Student: How does a binder grip a small hydrophobic patch on helices bordered by both acidic and basic side chains? That is the problem posed by this DUF7344 domain-containing protein.

The target is: MKKTEAFRVLASADRQLVLHELVERDDGVSVDELSRHVAARRHKITPETVSSSAVERARVRLVHTHLPQLVATDTVDVDWDERRVSLTDDEATAELFEAATELDSWPPDDLLAPPSRSRG

The starting 79-residue minibinder is: PVRFTTPDGETILVILADDNEISIFLFRPDGTVRANLFVDPEEEFYEENLDADFDGENITVRDKRSGDTITVKLADVLR

A model of the two together, with the target as the first chain:
């Protein structure tokens, strides 16, 4: 995977959070659990307090956009029958994480910023 | 994606993600990535209309057709 392709993969907060969750879980993670953790982490609240609508929005993006892209780049395997996701042992996955670790802090603790303050 | 260079030789890359999220990457002069920030606009942006500029303090991201804009301070990208 070329470095420019790696940053296109990393250009989504949800994809960065998915990759982070998967690296912590050697045996993979269910789609439902990924959706909840991504939604909770993205909004910096606990999984117990994240709204069902936020989880469902994260799930829609995950199933229809992010997982297909990660499969297409050979970075994850998805068992669609069991709805489980795991990282591949592919060279593309290794290269993706090499690019991510160039960040001063990855995964970033705060992936989202509030809008700019007025005037500043 | 929109790419431009600061006077200090760093590169700013602005990418519209497939879920209407705007991602901003800052690259050091040697090409390594230094920082990354995401913004979720309320308005819909389209890749074919995406534009951006930098005035020395603020990055402005614009959809050229709608005229919608989002402004992000470079300092916020760096945290």
């Amino acid at each position: 995977m070329k470095k420019t392709e790696a940053f296109r993969v990393l250009a989504s907060a949800d994809r960065q959070l998915v990759l982070h969750e998967l690296v912590e879980r050697d045996d993979g993670v269910s789609v439902d659990e990924l959706s909840r953790h991504v939604a909770a982490r993205r909004h910096k609240i606990t999984p117990e307090t994240v709204s069902s609508s936020a989880v469902e929005r994260a799930r829609v993006r995950l199933v229809h956009t992010h997982l297909p892209q990660l499969v297409a780049t050979d970075t994850v395997d998805v068992d669609w029958d069991e709805r489980r996701v795991s990282l591949t042992d592919d060279e593309a996955t290794a290269e993706l994480f090499e690019a991510a670790t160039e960040l001063d802090s990855w995964p970033p603790d705060d992936l989202l910023a509030p809008p700019s303050r007025s005037r500043g | 994606p929109v790419r431009f260079t600061t006077p200090d030789g760093e590169t700013i890359l602005v990418i519209l993600a497939d879920d209407n999220e705007i991602s901003i990457f800052l690259f050091r002069p040697d090409g390594t990535v230094r920082a990354n920030l995401f913004v979720d606009p309320e308005e819909e942006f389209y890749e074919e209309n995406l534009d951006a500029d930098f005035d020395g303090e603020n990055i402005t991201v614009r959809d050229k057709r709608s005229g919608d804009t989002i402004t992000v301070k470079l300092a916020d990208v760096l945290r």

Tutor: The binder lays its strands across target Phe7, Leu10 and Ala11, with salt bridges around them. All structures and binding effects here are computed, not measured. I call the target's residues "target"; all others are the binder's.

Student: Is the first trial, Ser23→Asp, favourable for binding?

Tutor: Strongly unfavourable, the prediction says. Ser23, on strand 3, rests against target Ala11. The variant cannot be placed reliably, so its contacts are unknown, but burying a carboxylate there is probably costly.

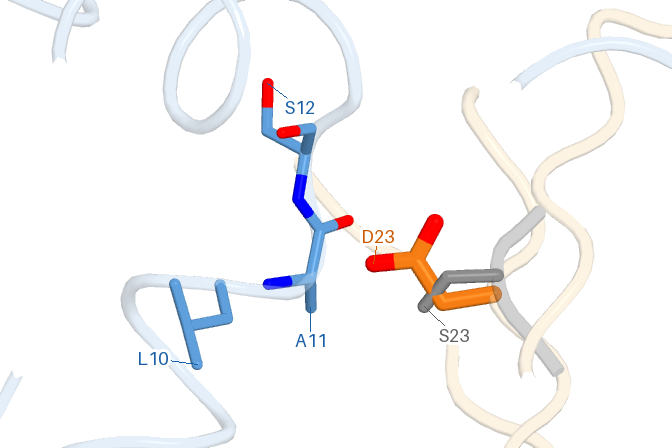
Ser23→Asp laid onto the earlier pose near target Leu10, Ala11 and Ser12, with the old side chain gray, the new orange and target residues blue. Dashes in these pictures mark polar contacts in a single prediction; the discussion ignores those that don't recur across predictions.

Student: Does Ala17→Leu/Arg34→Tyr cost us any binding?

Tutor: Yes, predicted binding falls. Ala17 on strand 2 touches target Ser12, and Arg34 on strand 4 pairs backbones with target Asp104. Leucine may crowd its neighbour, but no dependable pose confirms that.

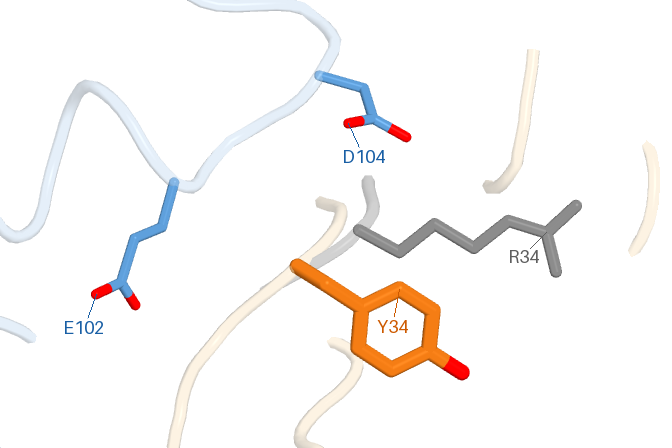
Arg34→Tyr beside target Glu102 and Asp104.

Student: Should Thr32→Ile/Ala35→Pro bind worse than the best design so far?

Tutor: Yes, it is expected to bind far worse. Loop residue Thr32 meets target Glu102, while Ala35 grazes target Leu103. The new contacts are uncertain; proline, lacking an amide hydrogen, could distort strand 4.

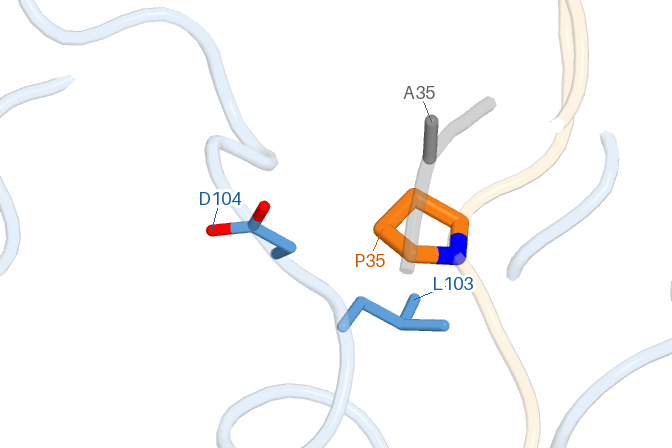
Ala35→Pro near target Leu103 and Asp104.

Student: Does Phe27→His/Leu37→Ala disrupt association?

Tutor: Yes, modelled association suffers badly, leaving no credible complex. Phe27 on strand 3 leans on target Phe7, whereas Leu37 on strand 4 has no steady partner. A more polar ring may suit that patch poorly, though either replacement could be responsible.

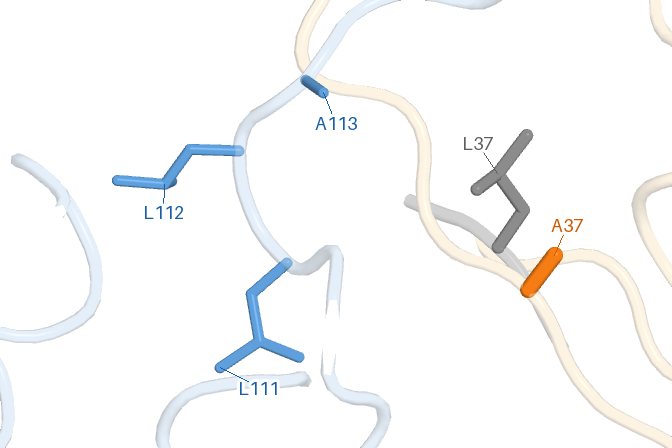
Leu37→Ala with target Leu111, Leu112 and Ala113.

Student: Is Arg34→Val alone favourable or unfavourable?

Tutor: Very unfavourable in the prediction, with no settled pose. Valine could in principle keep the backbone hydrogen bond to target Asp104, so that contact doesn't explain the loss.

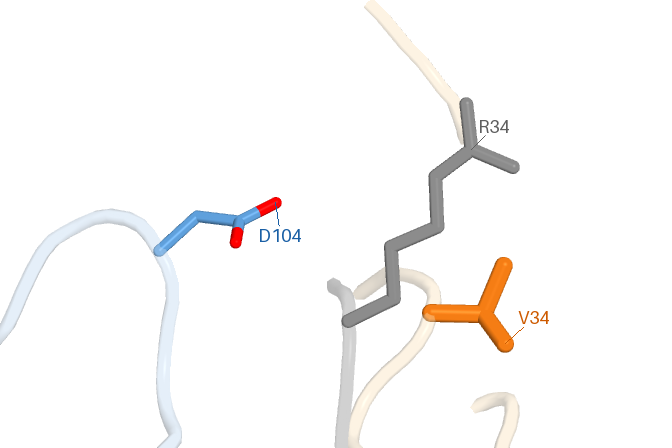
Arg34→Val beside target Asp104.

Student: Is there a cost to Pro1→Asp/Phe25→Tyr?

Tutor: Yes, computed binding drops, and placement becomes uncertain. Pro1 touches target Arg8, and Phe25 on strand 3 covers target Phe7, Leu10 and Ala11. A hydroxyl might go unsatisfied among those nonpolar groups.

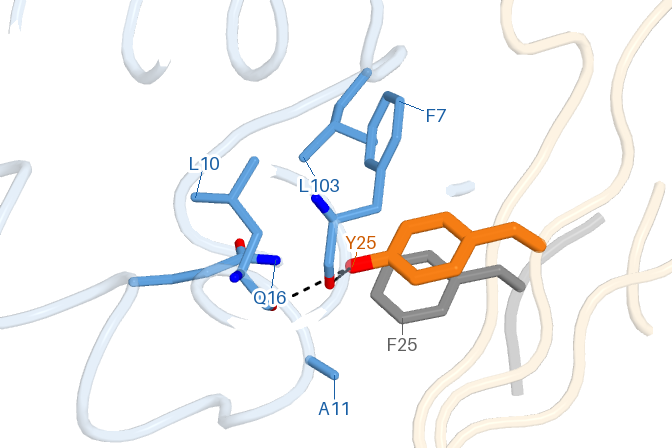
Phe25→Tyr among target Phe7, Leu10, Ala11 and Leu103.

Student: Would Phe25→Ile/Asp40→Gly bind worse than the best design so far?

Tutor: Yes, far worse by prediction. With no trustworthy pose, I can only infer that isoleucine covers less of the patch; glycine also cannot keep Asp40's salt bridge to target Arg42.

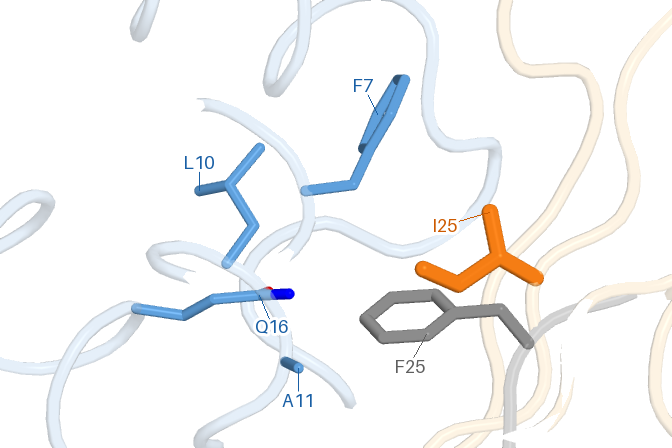
Phe25→Ile with target Phe7, Leu10, Ala11 and Gln16.

Student: Does Phe25→Tyr/Val33→Arg disturb association?

Tutor: Yes, severely, as modelled. Loop residue Val33 sits against target Phe7, Glu102 and Leu103. A long, charged arginine may not fit, though the new geometry is unresolved and tyrosine may contribute.

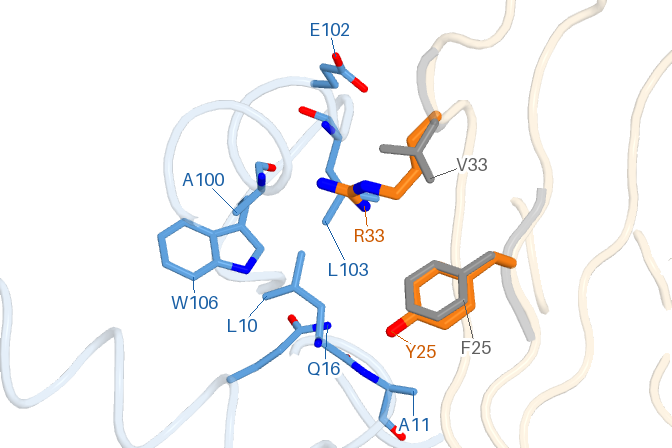
Phe25→Tyr/Val33→Arg laid onto the earlier pose near target Leu10, Glu102, Leu103 and Trp106.

Student: Does Ile15→Gly/Asn36→Gln help or hurt?

Tutor: It hurts predicted binding and yields no clear arrangement. Ile15 on strand 2 contacts target Ala11, and Asn36 on strand 4 hydrogen-bonds to target Gln16. Glycine removes packing surface, while the longer glutamine may overshoot its partner.

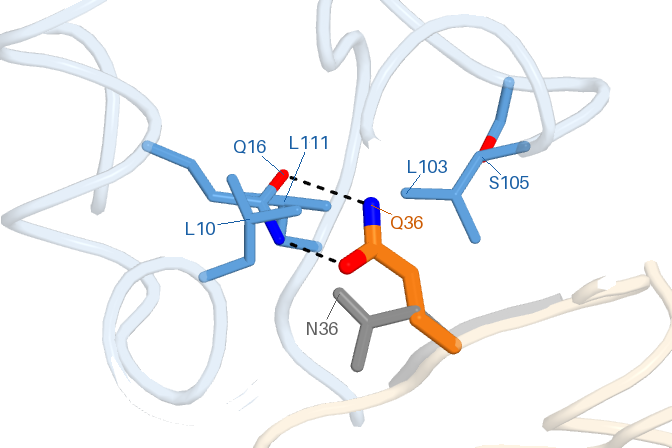
Asn36→Gln near target Leu10, Gln16 and Leu103.

Student: Do we lose anything with Asp19→Pro/Asp40→Pro?

Tutor: Yes, binding is expected to weaken, and the pose is doubtful. Asp19 touches target His66 near the like-charged target Asp14. Any relief from repulsion may be outweighed by stiffened loops or by losing Asp40's bridge to target Arg42.

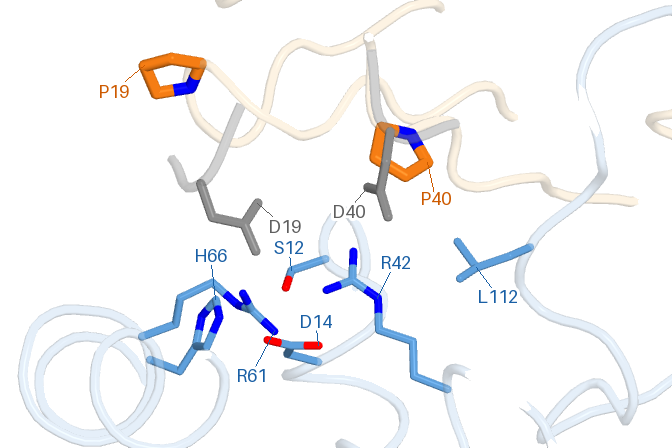
Asp19→Pro/Asp40→Pro laid onto the earlier pose near target Asp14, Arg42, Arg61 and His66.

Student: Should Arg79→Ile bind less well than the best design so far?

Tutor: Yes, much less well in the calculation, without a reliable pose. The C-terminal Arg79 has no steady target contact, so the contacts offer no explanation.

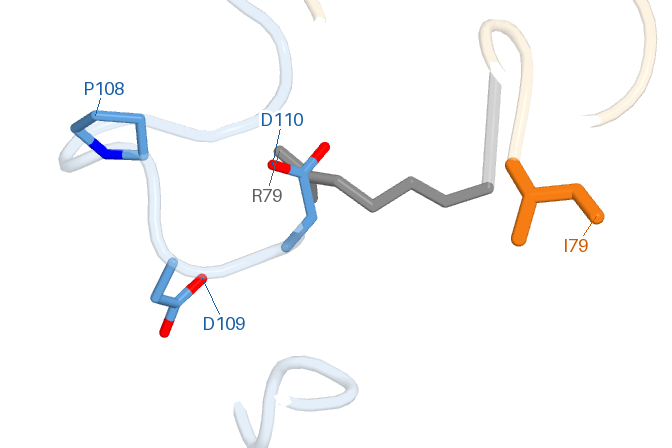
Arg79→Ile with target Pro108, Asp109 and Asp110.

Student: Does Asn36→Asp disrupt association?

Tutor: Yes, the predicted loss is large. Its new contacts are unknown, but aspartate is nearly the same shape as asparagine. That suggests the position facing target Gln16 needs a hydrogen-bond donor or dislikes negative charge.

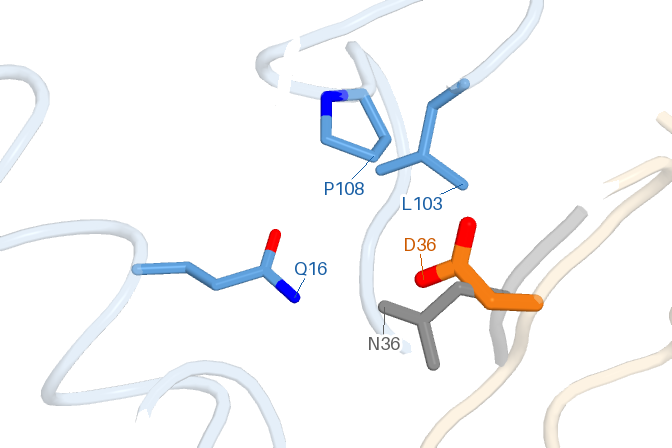
Asn36→Asp laid onto the earlier pose near target Gln16, Leu103 and Pro108.

Student: Is Phe27→His/Phe38→Tyr favourable?

Tutor: It is computed to be highly unfavourable, with no convincing complex. Phe38 on strand 4 nestles among target Ala11, Ser12, Ala13, Gln16 and Leu111, perhaps leaving no room for a hydroxyl. Histidine facing target Phe7 could equally be at fault.

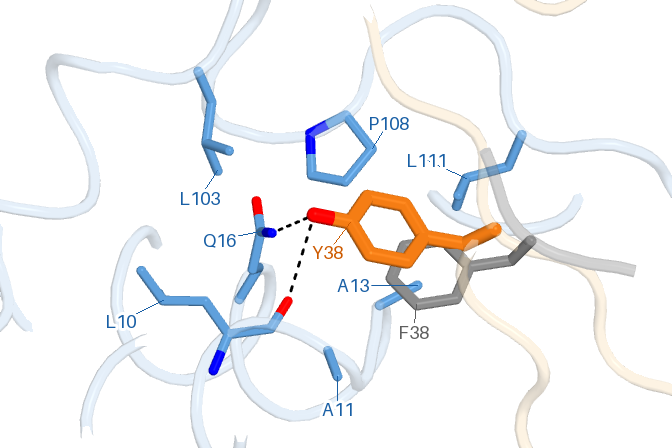
Phe38→Tyr among target Ala11, Ala13, Gln16 and Leu111.

Student: Does Ile15→Tyr cost us anything?

Tutor: No, it gains a great deal of predicted binding. Isoleucine reaches only target Ala11; tyrosine also spans target Phe7 and Arg8. Covering more of that helix apparently outweighs the loss of Asp18's hydrogen bond to target Gln69. Tyr15 is carried forward in the best design so far.

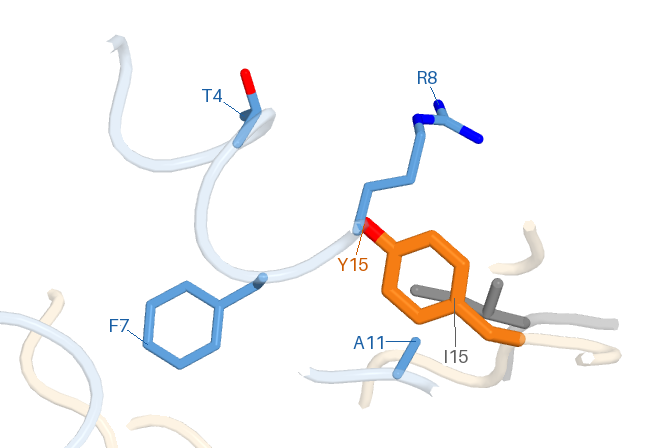
Ile15→Tyr beside target Thr4, Phe7, Arg8 and Ala11.

Student: Should adding Val33→Ala/Leu37→Arg make that design bind worse?

Tutor: No, it is expected to bind far better, and both replacements stay. Ala33 keeps valine's contacts, including the backbone hydrogen bond to target Glu102. Where Leu37 only brushes target Asp110, Arg37 forms salt bridges with target Asp109 and Asp110. Phe25 also gains target Leu103, and Phe38 target Pro108. Charge pairing is a plausible cause, but neither replacement is tested alone.

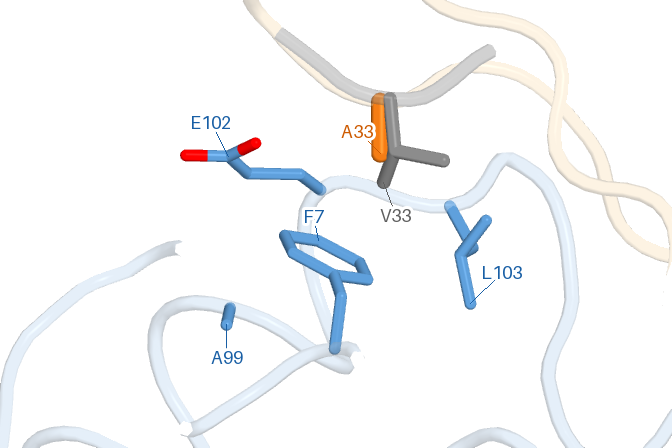
Val33→Ala near target Phe7, Glu102 and Leu103.

Student: Does Glu21→Leu/Asp40→Glu interfere with association?

Tutor: Yes, modelled association is far poorer. Glu21 on strand 3 hydrogen-bonds to the backbone of target Ala13 and, like Asp40, pairs with target Arg42. Leu21 merely rests against target Arg42 and Leu112, while Glu40 hardly reaches the latter. Asp19 picks up a bridge to target Arg42, but Arg37 loses its bridge to target Asp109. The rearranged polar network seems a poor substitute.

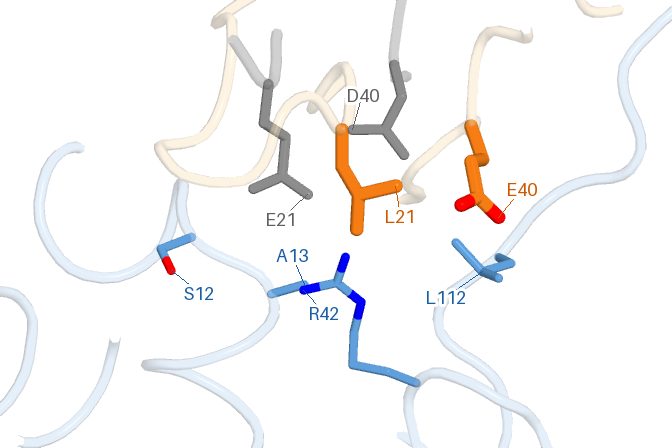
Glu21→Leu/Asp40→Glu with target Ala13, Arg42 and Leu112.

Student: Is Tyr15→Phe/Arg37→Leu favourable or unfavourable?

Tutor: Sharply unfavourable for predicted binding. Phe15 keeps target Arg8 and Ala11 but loses target Phe7. Leu37 trades both salt bridges for packing against target Leu112 and Ala113. New backbone hydrogen bonds from Phe38 to target Leu111 and Ala113 apparently don't compensate. The roles of the hydroxyl and the charge cannot be separated.

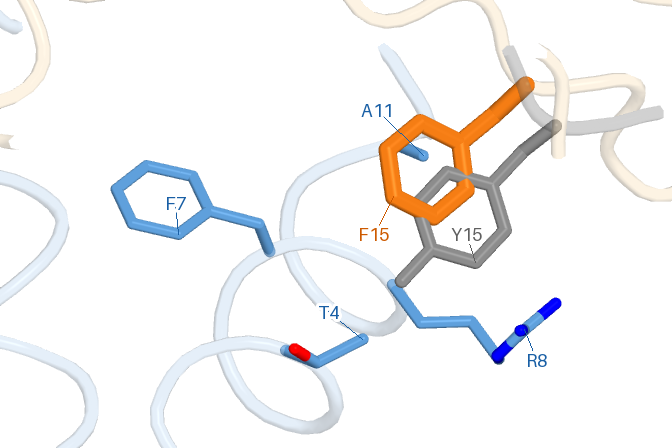
Tyr15→Phe beside target Thr4, Phe7, Arg8 and Ala11.

Student: Which design is best overall?

Tutor: Ile15→Tyr/Val33→Ala/Leu37→Arg, with a confidently modelled interface and far better predicted binding than the start.

Its sequence is: PVRFTTPDGETILVYLADDNEISIFLFRPDGTARANRFVDPEEEFYEENLDADFDGENITVRDKRSGDTITVKLADVLR

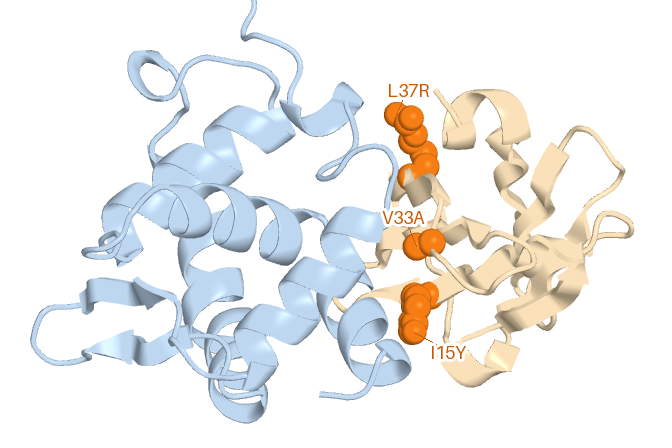
The final complex, with the target pale blue, the binder pale orange and the side chains that differ from the start as orange spheres.

Student: So what does this target want from a binder?

Tutor: The predictions favour an aromatic centre: Tyr15, Phe25, Phe27 and Phe38 over the surface around target Phe7 and Ala11, with a small residue such as Ala33 alongside. Around it they favour matched charges, with Glu21 and Asp40 facing target Arg42, and Arg37 facing target Asp109 and Asp110. They also favour keeping neutral Asn36 against target Gln16, and Arg34 pairing backbones with target Asp104.

They argue against aspartate at binder positions 23 and 36 and valine at 34. Less certainly, since these come in pairs, they discourage more polar rings at 25, 27 and 38, arginine at 33, proline in strand 4 or the contact loops, and altering the acids that face target Arg42.